The target is the J domain of the co-chaperone DjlA from Aliivibrio fischeri, and the binder is a nanobody. All structures and outcomes here are model predictions, and none has been tested by experiment.

Target sequence: DAYNLLGISEDADPKTIKRAHRKLMNEHHPDKLVAKGLPPEMMNMAKEKAQEIQAAYDLIKKEKGIK

Starting nanobody: DVQLVESGGGLVQAGGSLRLSCAASGFTFSYDAMYWGRQAPGKGREWVSGISLKGNRTAYASSVKGRFTISRDNAKNTLYLQMNNLKPEDTALYYCVKIADAGEYSNPNYENGFYWGQGTQVTVSS

Numbering runs sequentially along each chain, without an antibody scheme. The nanobody's A33, Y35, S52, A59 and framework W47 cover a greasy target patch formed by L38, P39, M42 and M45. In CDR3, I99 and F114 rest against target L33, while D101, A102 and Y105 lie near target E27. D32 in CDR1 forms a salt bridge with target K49. Each trial changes the best design so far, called the parent.

Q: Nanobody I51 grazes target M45, and F114 packs against target L33, K36 and L38. Would I51T with F114Y be expected to raise or lower binding?

A: Lower it, most likely. Y114 hydrogen-bonds to the backbone of target K36 and L38 but leaves L33, while T51 still grazes M45. A hydroxyl may suit this greasy spot poorly, though either change could be responsible.

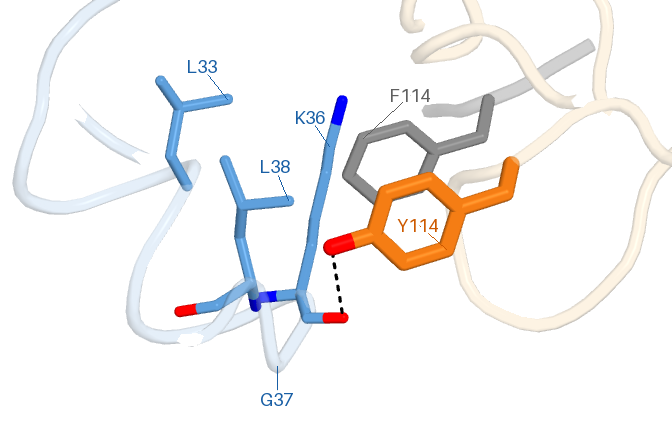
F114Y beside target L33, K36, G37 and L38, with the old side chain gray, the new one orange and the target's residues blue. In every panel, a dashed line is a polar contact in that particular model; some don't hold up in repeat predictions, and the text doesn't count them.

Q: G50 brushes target M42 and M45, and G113 brushes target K36. Should I worry about G50S with G113N?

A: Yes, predicted binding is far worse, and no reliable pose emerges. Glycine fits tight spaces and unusual backbone bends, so either new side chain may disrupt the fit.

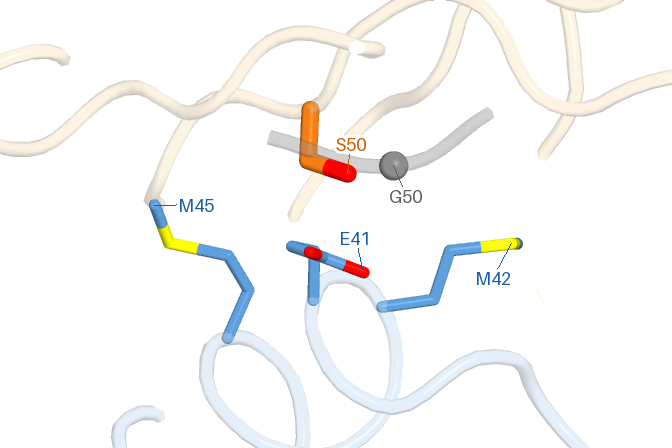
G50S near target E41, M42 and M45.

Q: R57 in CDR2 makes only glancing contact with target N44 and M45. Would R57S make a stronger or a weaker candidate?

A: Stronger, the model suggests, and R57S joins the parent. The serine just touches target M45. A long, charged arginine with no salt bridge may have been a burden beside this hydrophobic patch.

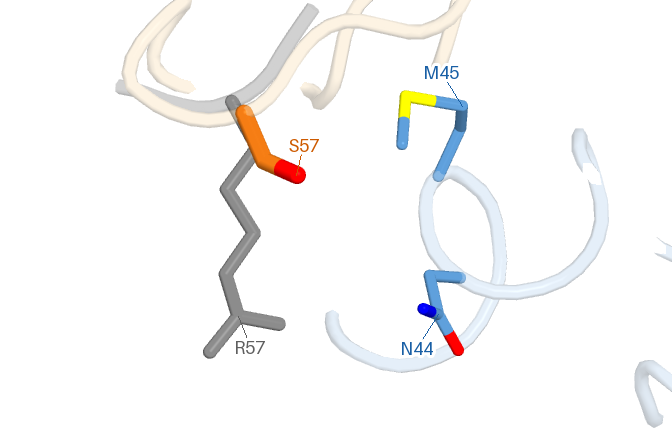
R57S beside target N44 and M45.

Q: N112 packs on target K36 and hydrogen-bonds to its backbone, and F114 covers target L33, K36 and L38. Would N112S with F114D raise or lower predicted binding?

A: Lower it, most likely. D114 makes a salt bridge with target K36, but S112 has no lasting contact and nanobody I99 slips off target H28 and L33. An exposed charge pair probably cannot repay so much lost packing.

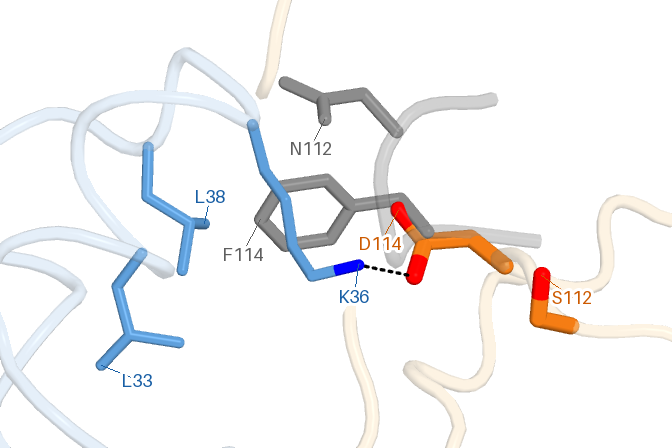
F114D and N112S with target L33, K36 and L38.

Q: L53 rests on target E48, and F114 on target L33, K36 and L38. Is there cause for concern in L53Y with F114W?

A: Yes, binding is predicted to worsen. Y53 shifts to target E52 and hydrogen-bonds to it. W114 keeps the old packing and adds a hydrogen bond to the backbone of target K36. These contacts do not explain the decline.

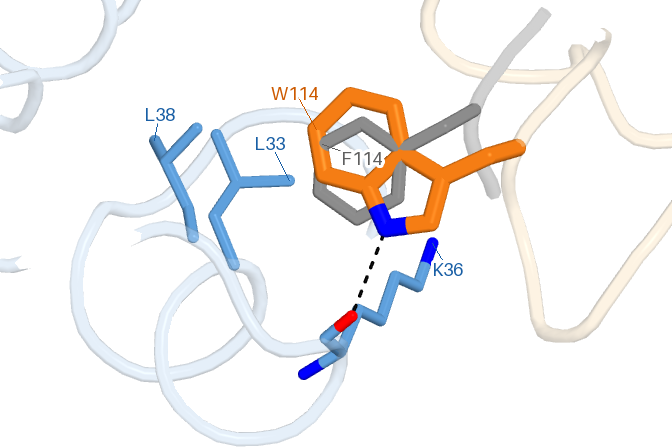
F114W against target L33, K36 and L38.

Q: G113 lies lightly against target K36. Is the G113F variant a stronger or a weaker candidate?

A: Weaker, by prediction. The ring packs on target E27, L33 and K36, and nanobody K54 gains a salt bridge with target E52. Since asparagine here was also part of a losing pair, CDR3 may need the flexibility of glycine.

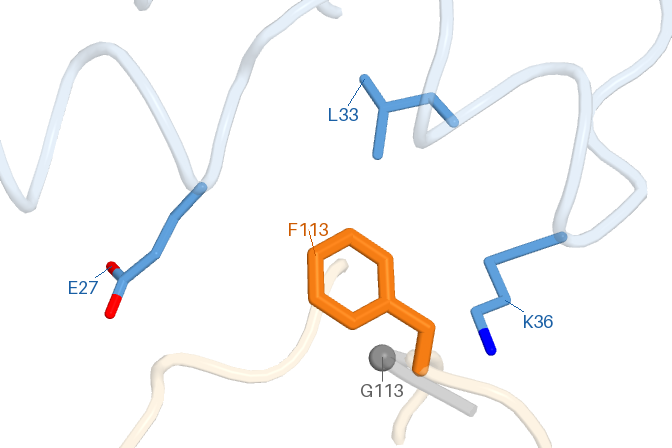
G113F among target E27, L33 and K36.

Q: F114 spans target L33, K36 and L38. Would F114L alone be expected to raise or lower binding?

A: Lower it, most likely. Leucine keeps target K36 but loses both target leucines. Salt bridges appear from nanobody K54 to target E52 and from D101 to target K49, apparently without compensating. This site seems to need the reach of a ring as well as its greasiness.

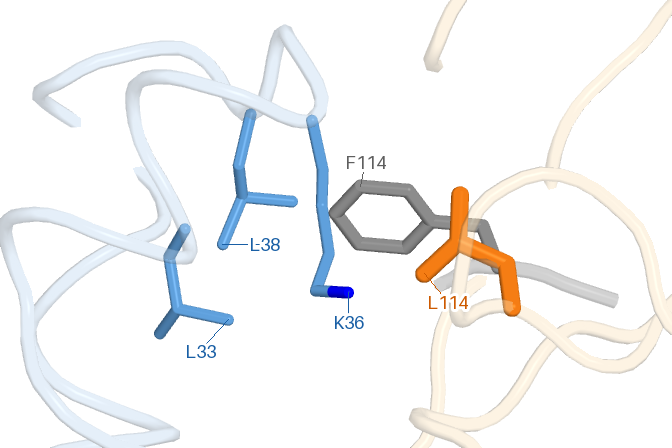
F114L with target L33, K36 and L38.

Q: In the parent, Y31 hydrogen-bonds to target K49 through its own backbone. Should Y31W worry me?

A: No, it seems to leave predicted binding alone, and the parent stays. Tryptophan keeps that bond, which needs no particular side chain, and adds packing on target N4 and L5. These peripheral contacts appear to be worth little.

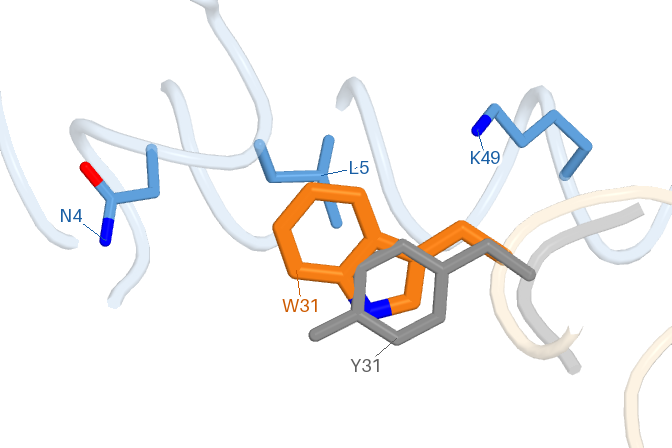
Y31W near target N4, L5 and K49.

Q: D32 forms a salt bridge with target K49, and S57 skims target M45. Would D32Y with S57R give a stronger or a weaker candidate?

A: Weaker, the model suggests. Y32 loses the bridge and only brushes target H28, while R57 packs on M45. Other contacts shuffle, with nanobody Y31 releasing target K49 and F114 leaving target L33. Restoring arginine undoes an earlier gain, so tyrosine need not be the cause.

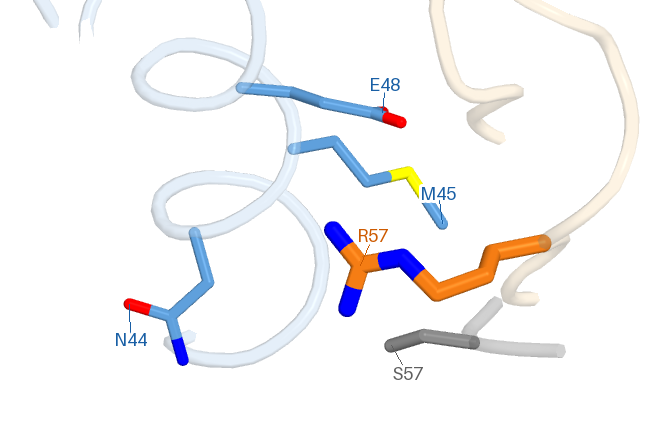
S57R beside target N44, M45 and E48.

Q: D101 sits at the edge of contact with target E27 and H28. Would D101Y raise or lower predicted binding?

A: Lower it, most likely. Tyrosine packs on both and hydrogen-bonds to H28, and nanobody K54 pairs with target E52, but F114 comes away from target L33. A bulky residue here may push CDR3 out of its seat.

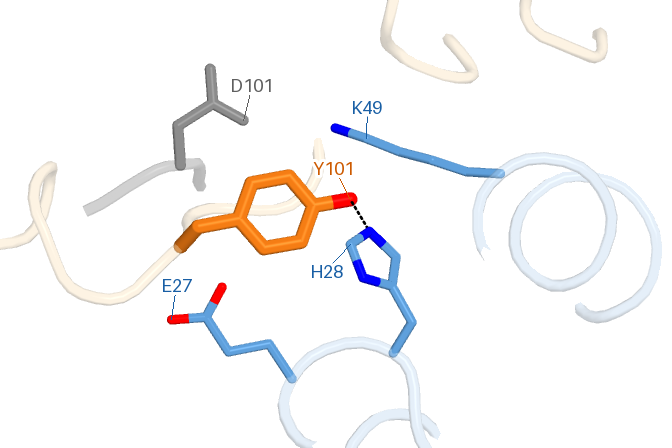
D101Y with target E27, H28 and K49.

Q: Y35 packs on target L38, M42 and M45, and D101 grazes target E27 and H28. Might Y35K with D101L damage binding?

A: Yes, the prediction is far worse, with no dependable pose. Replacing a central ring with a charge amid greasy side chains is the likelier cause, but the leucine may contribute.

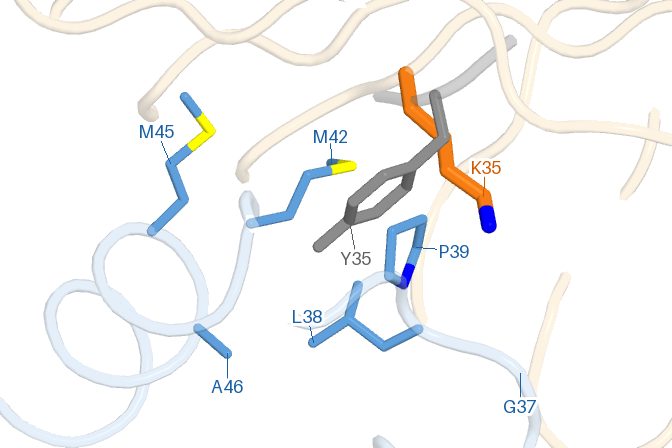
Y35K at the target patch around L38, P39, M42 and M45.

Q: S52 lightly touches target M45 and E48, and F114 covers target L33, K36 and L38. Is S52I with F114I a stronger or a weaker candidate?

A: Weaker, by prediction. I52 packs on M45 and E48, but I114 holds only K36, as leucine did. The pose shifts too: nanobody A33 leaves target M45, Y35 leaves target L38, and the D32 salt bridge breaks. Losing the ring may be enough to explain the result, though crowding at 52 could add to it.

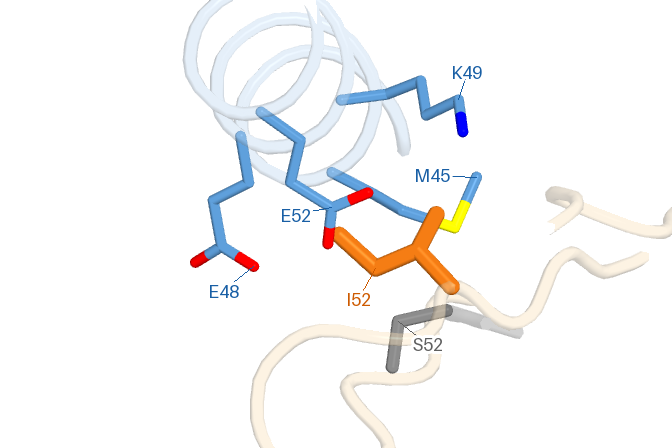
S52I near target M45, E48, K49 and E52, with the old binder laid onto the new pose.

Q: The backbone of Y31 bonds to target K49, and A102 just reaches target E27. Would Y31W with A102E be expected to raise or lower binding?

A: Raise it, most likely, and both changes join the parent. W31 again packs on target N4 and L5. E102 forms a salt bridge with target K23 and bonds to E27 through its backbone, while nanobody K54 pairs with target E48. Y31W alone was neutral, so the glutamate probably supplies the gain, adding a charge pair without sacrificing hydrophobic packing.

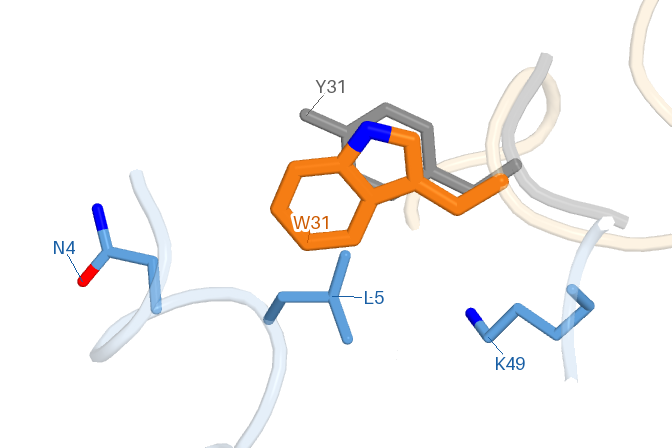
Y31W beside target N4, L5 and K49.

Q: A100 has only a faint contact with target E27. Should I be uneasy about A100G?

A: No, predicted binding is about the same, and the parent stands. Glycine has the same faint contact, so the methyl group seems to contribute little.

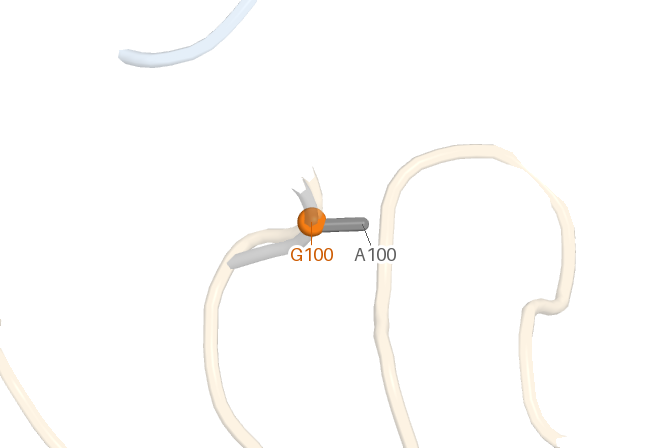
A100G, with no target residue close enough to be drawn.

Q: Y35 lies on target L38, M42 and M45, and S52 skims target M45 and E48. Would Y35W with S52I make a stronger or a weaker candidate?

A: Far weaker, the model suggests, and it finds no trustworthy pose. Two larger side chains may overfill the space around the target methionines. Neither change is tested alone, so the blame cannot be divided.

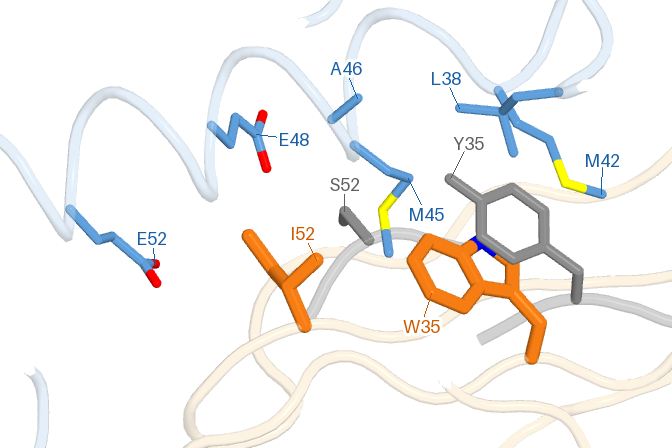
Y35W and S52I facing target L38, M42, M45 and E48.

Q: D101 now lies close to the like charge of target E27, and N107 has no lasting target contact. Would D101S with N107S raise or lower predicted binding?

A: Raise it, most likely, and both are carried forward. S101 only brushes E27, and S107 stays clear of the target. The gain comes even though nanobody W31 leaves target N4 and L5 and D32 loses its bridge to target K49. Serine plausibly relieves repulsion without the bulk of tyrosine or leucine, although N107S may also help.

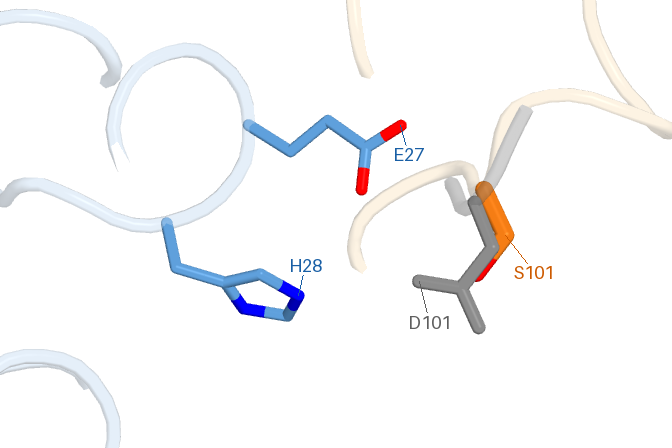
D101S near target E27 and H28.

Q: S106 makes no regular contact with the target. Is S106N anything to worry about?

A: No, it seems to leave predicted binding alone, and it is not kept. Asparagine also stays off the target, which probably explains the tolerance. Nanobody W31 regains target N4 to no evident effect.

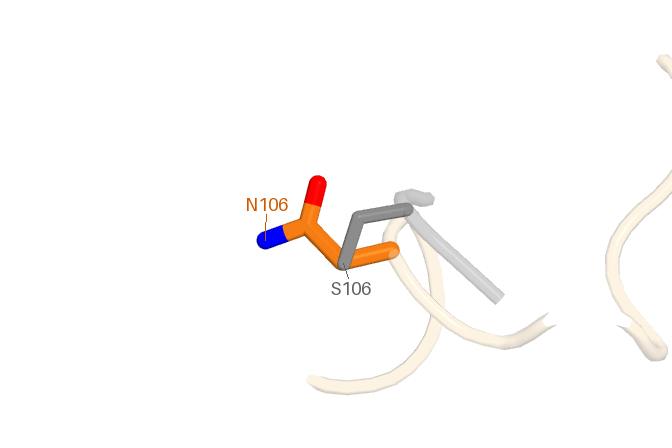
S106N, with no target residue near enough to be drawn.

Q: D32 now only grazes target H28 and K49, while Y105 packs on target E27 and hydrogen-bonds to it. Is D32Y with Y105R a stronger or a weaker candidate?

A: Neither; the prediction is about equivalent, so the parent remains. Y32 packs on H28, R105 finds no steady partner despite its positive charge, and nanobody W31 loses its bond to target K49. Gains and losses may cancel, or these contacts may matter little.

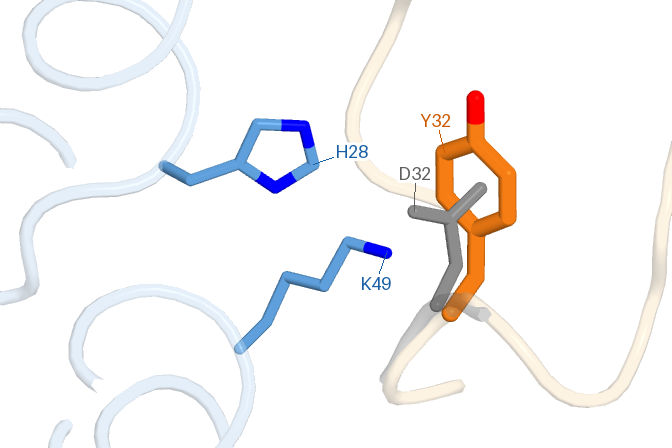
D32Y with target H28 and K49.

The best design overall comes from trial 16 and carries Y31W, R57S, D101S, A102E and N107S. It is predicted to bind far better than the start, with moderate confidence in the modelled interface.

Final nanobody: DVQLVESGGGLVQAGGSLRLSCAASGFTFSWDAMYWGRQAPGKGREWVSGISLKGNSTAYASSVKGRFTISRDNAKNTLYLQMNNLKPEDTALYYCVKIASEGEYSSPNYENGFYWGQGTQVTVSS

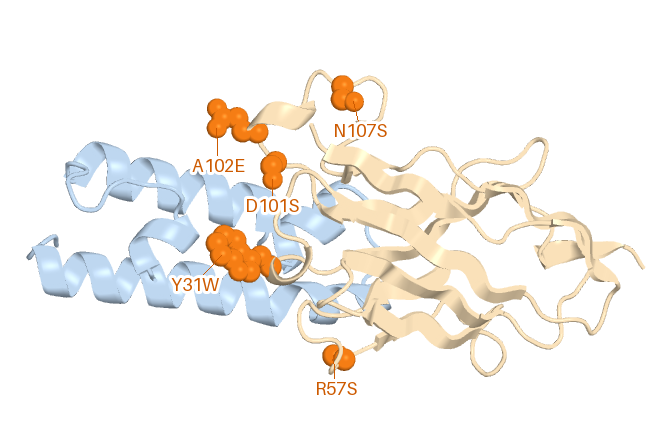
The final complex, with the target pale blue, the binder pale orange and side chains that differ from the start as orange spheres.

For this target, the predictions favor a closely fitted hydrophobic core. Nanobody Y35 and W47, helped by the small A33 and A59, cover target L38, P39, M42 and M45. I99 and F114 hold target L33, with N112 bonding to the backbone of target K36. Phenylalanine is favored at 114, since every design replacing it fares worse, though only leucine is tested alone.

Around that core, the predictions favor small, neutral side chains at 57 and 101 and complementary charges at the rim, with nanobody E102 facing target K23 and K54 facing target E48. Positions 31, 100 and 106 tolerate the changes tried. The model disfavors bulk at 101 and 113 and, less certainly, charge or extra size at 35, larger residues at 50 and 52, and an acid at 101 beside target E27. New contacts are no guarantee of better predicted binding, especially when they come at the cost of packing on target L33 and L38.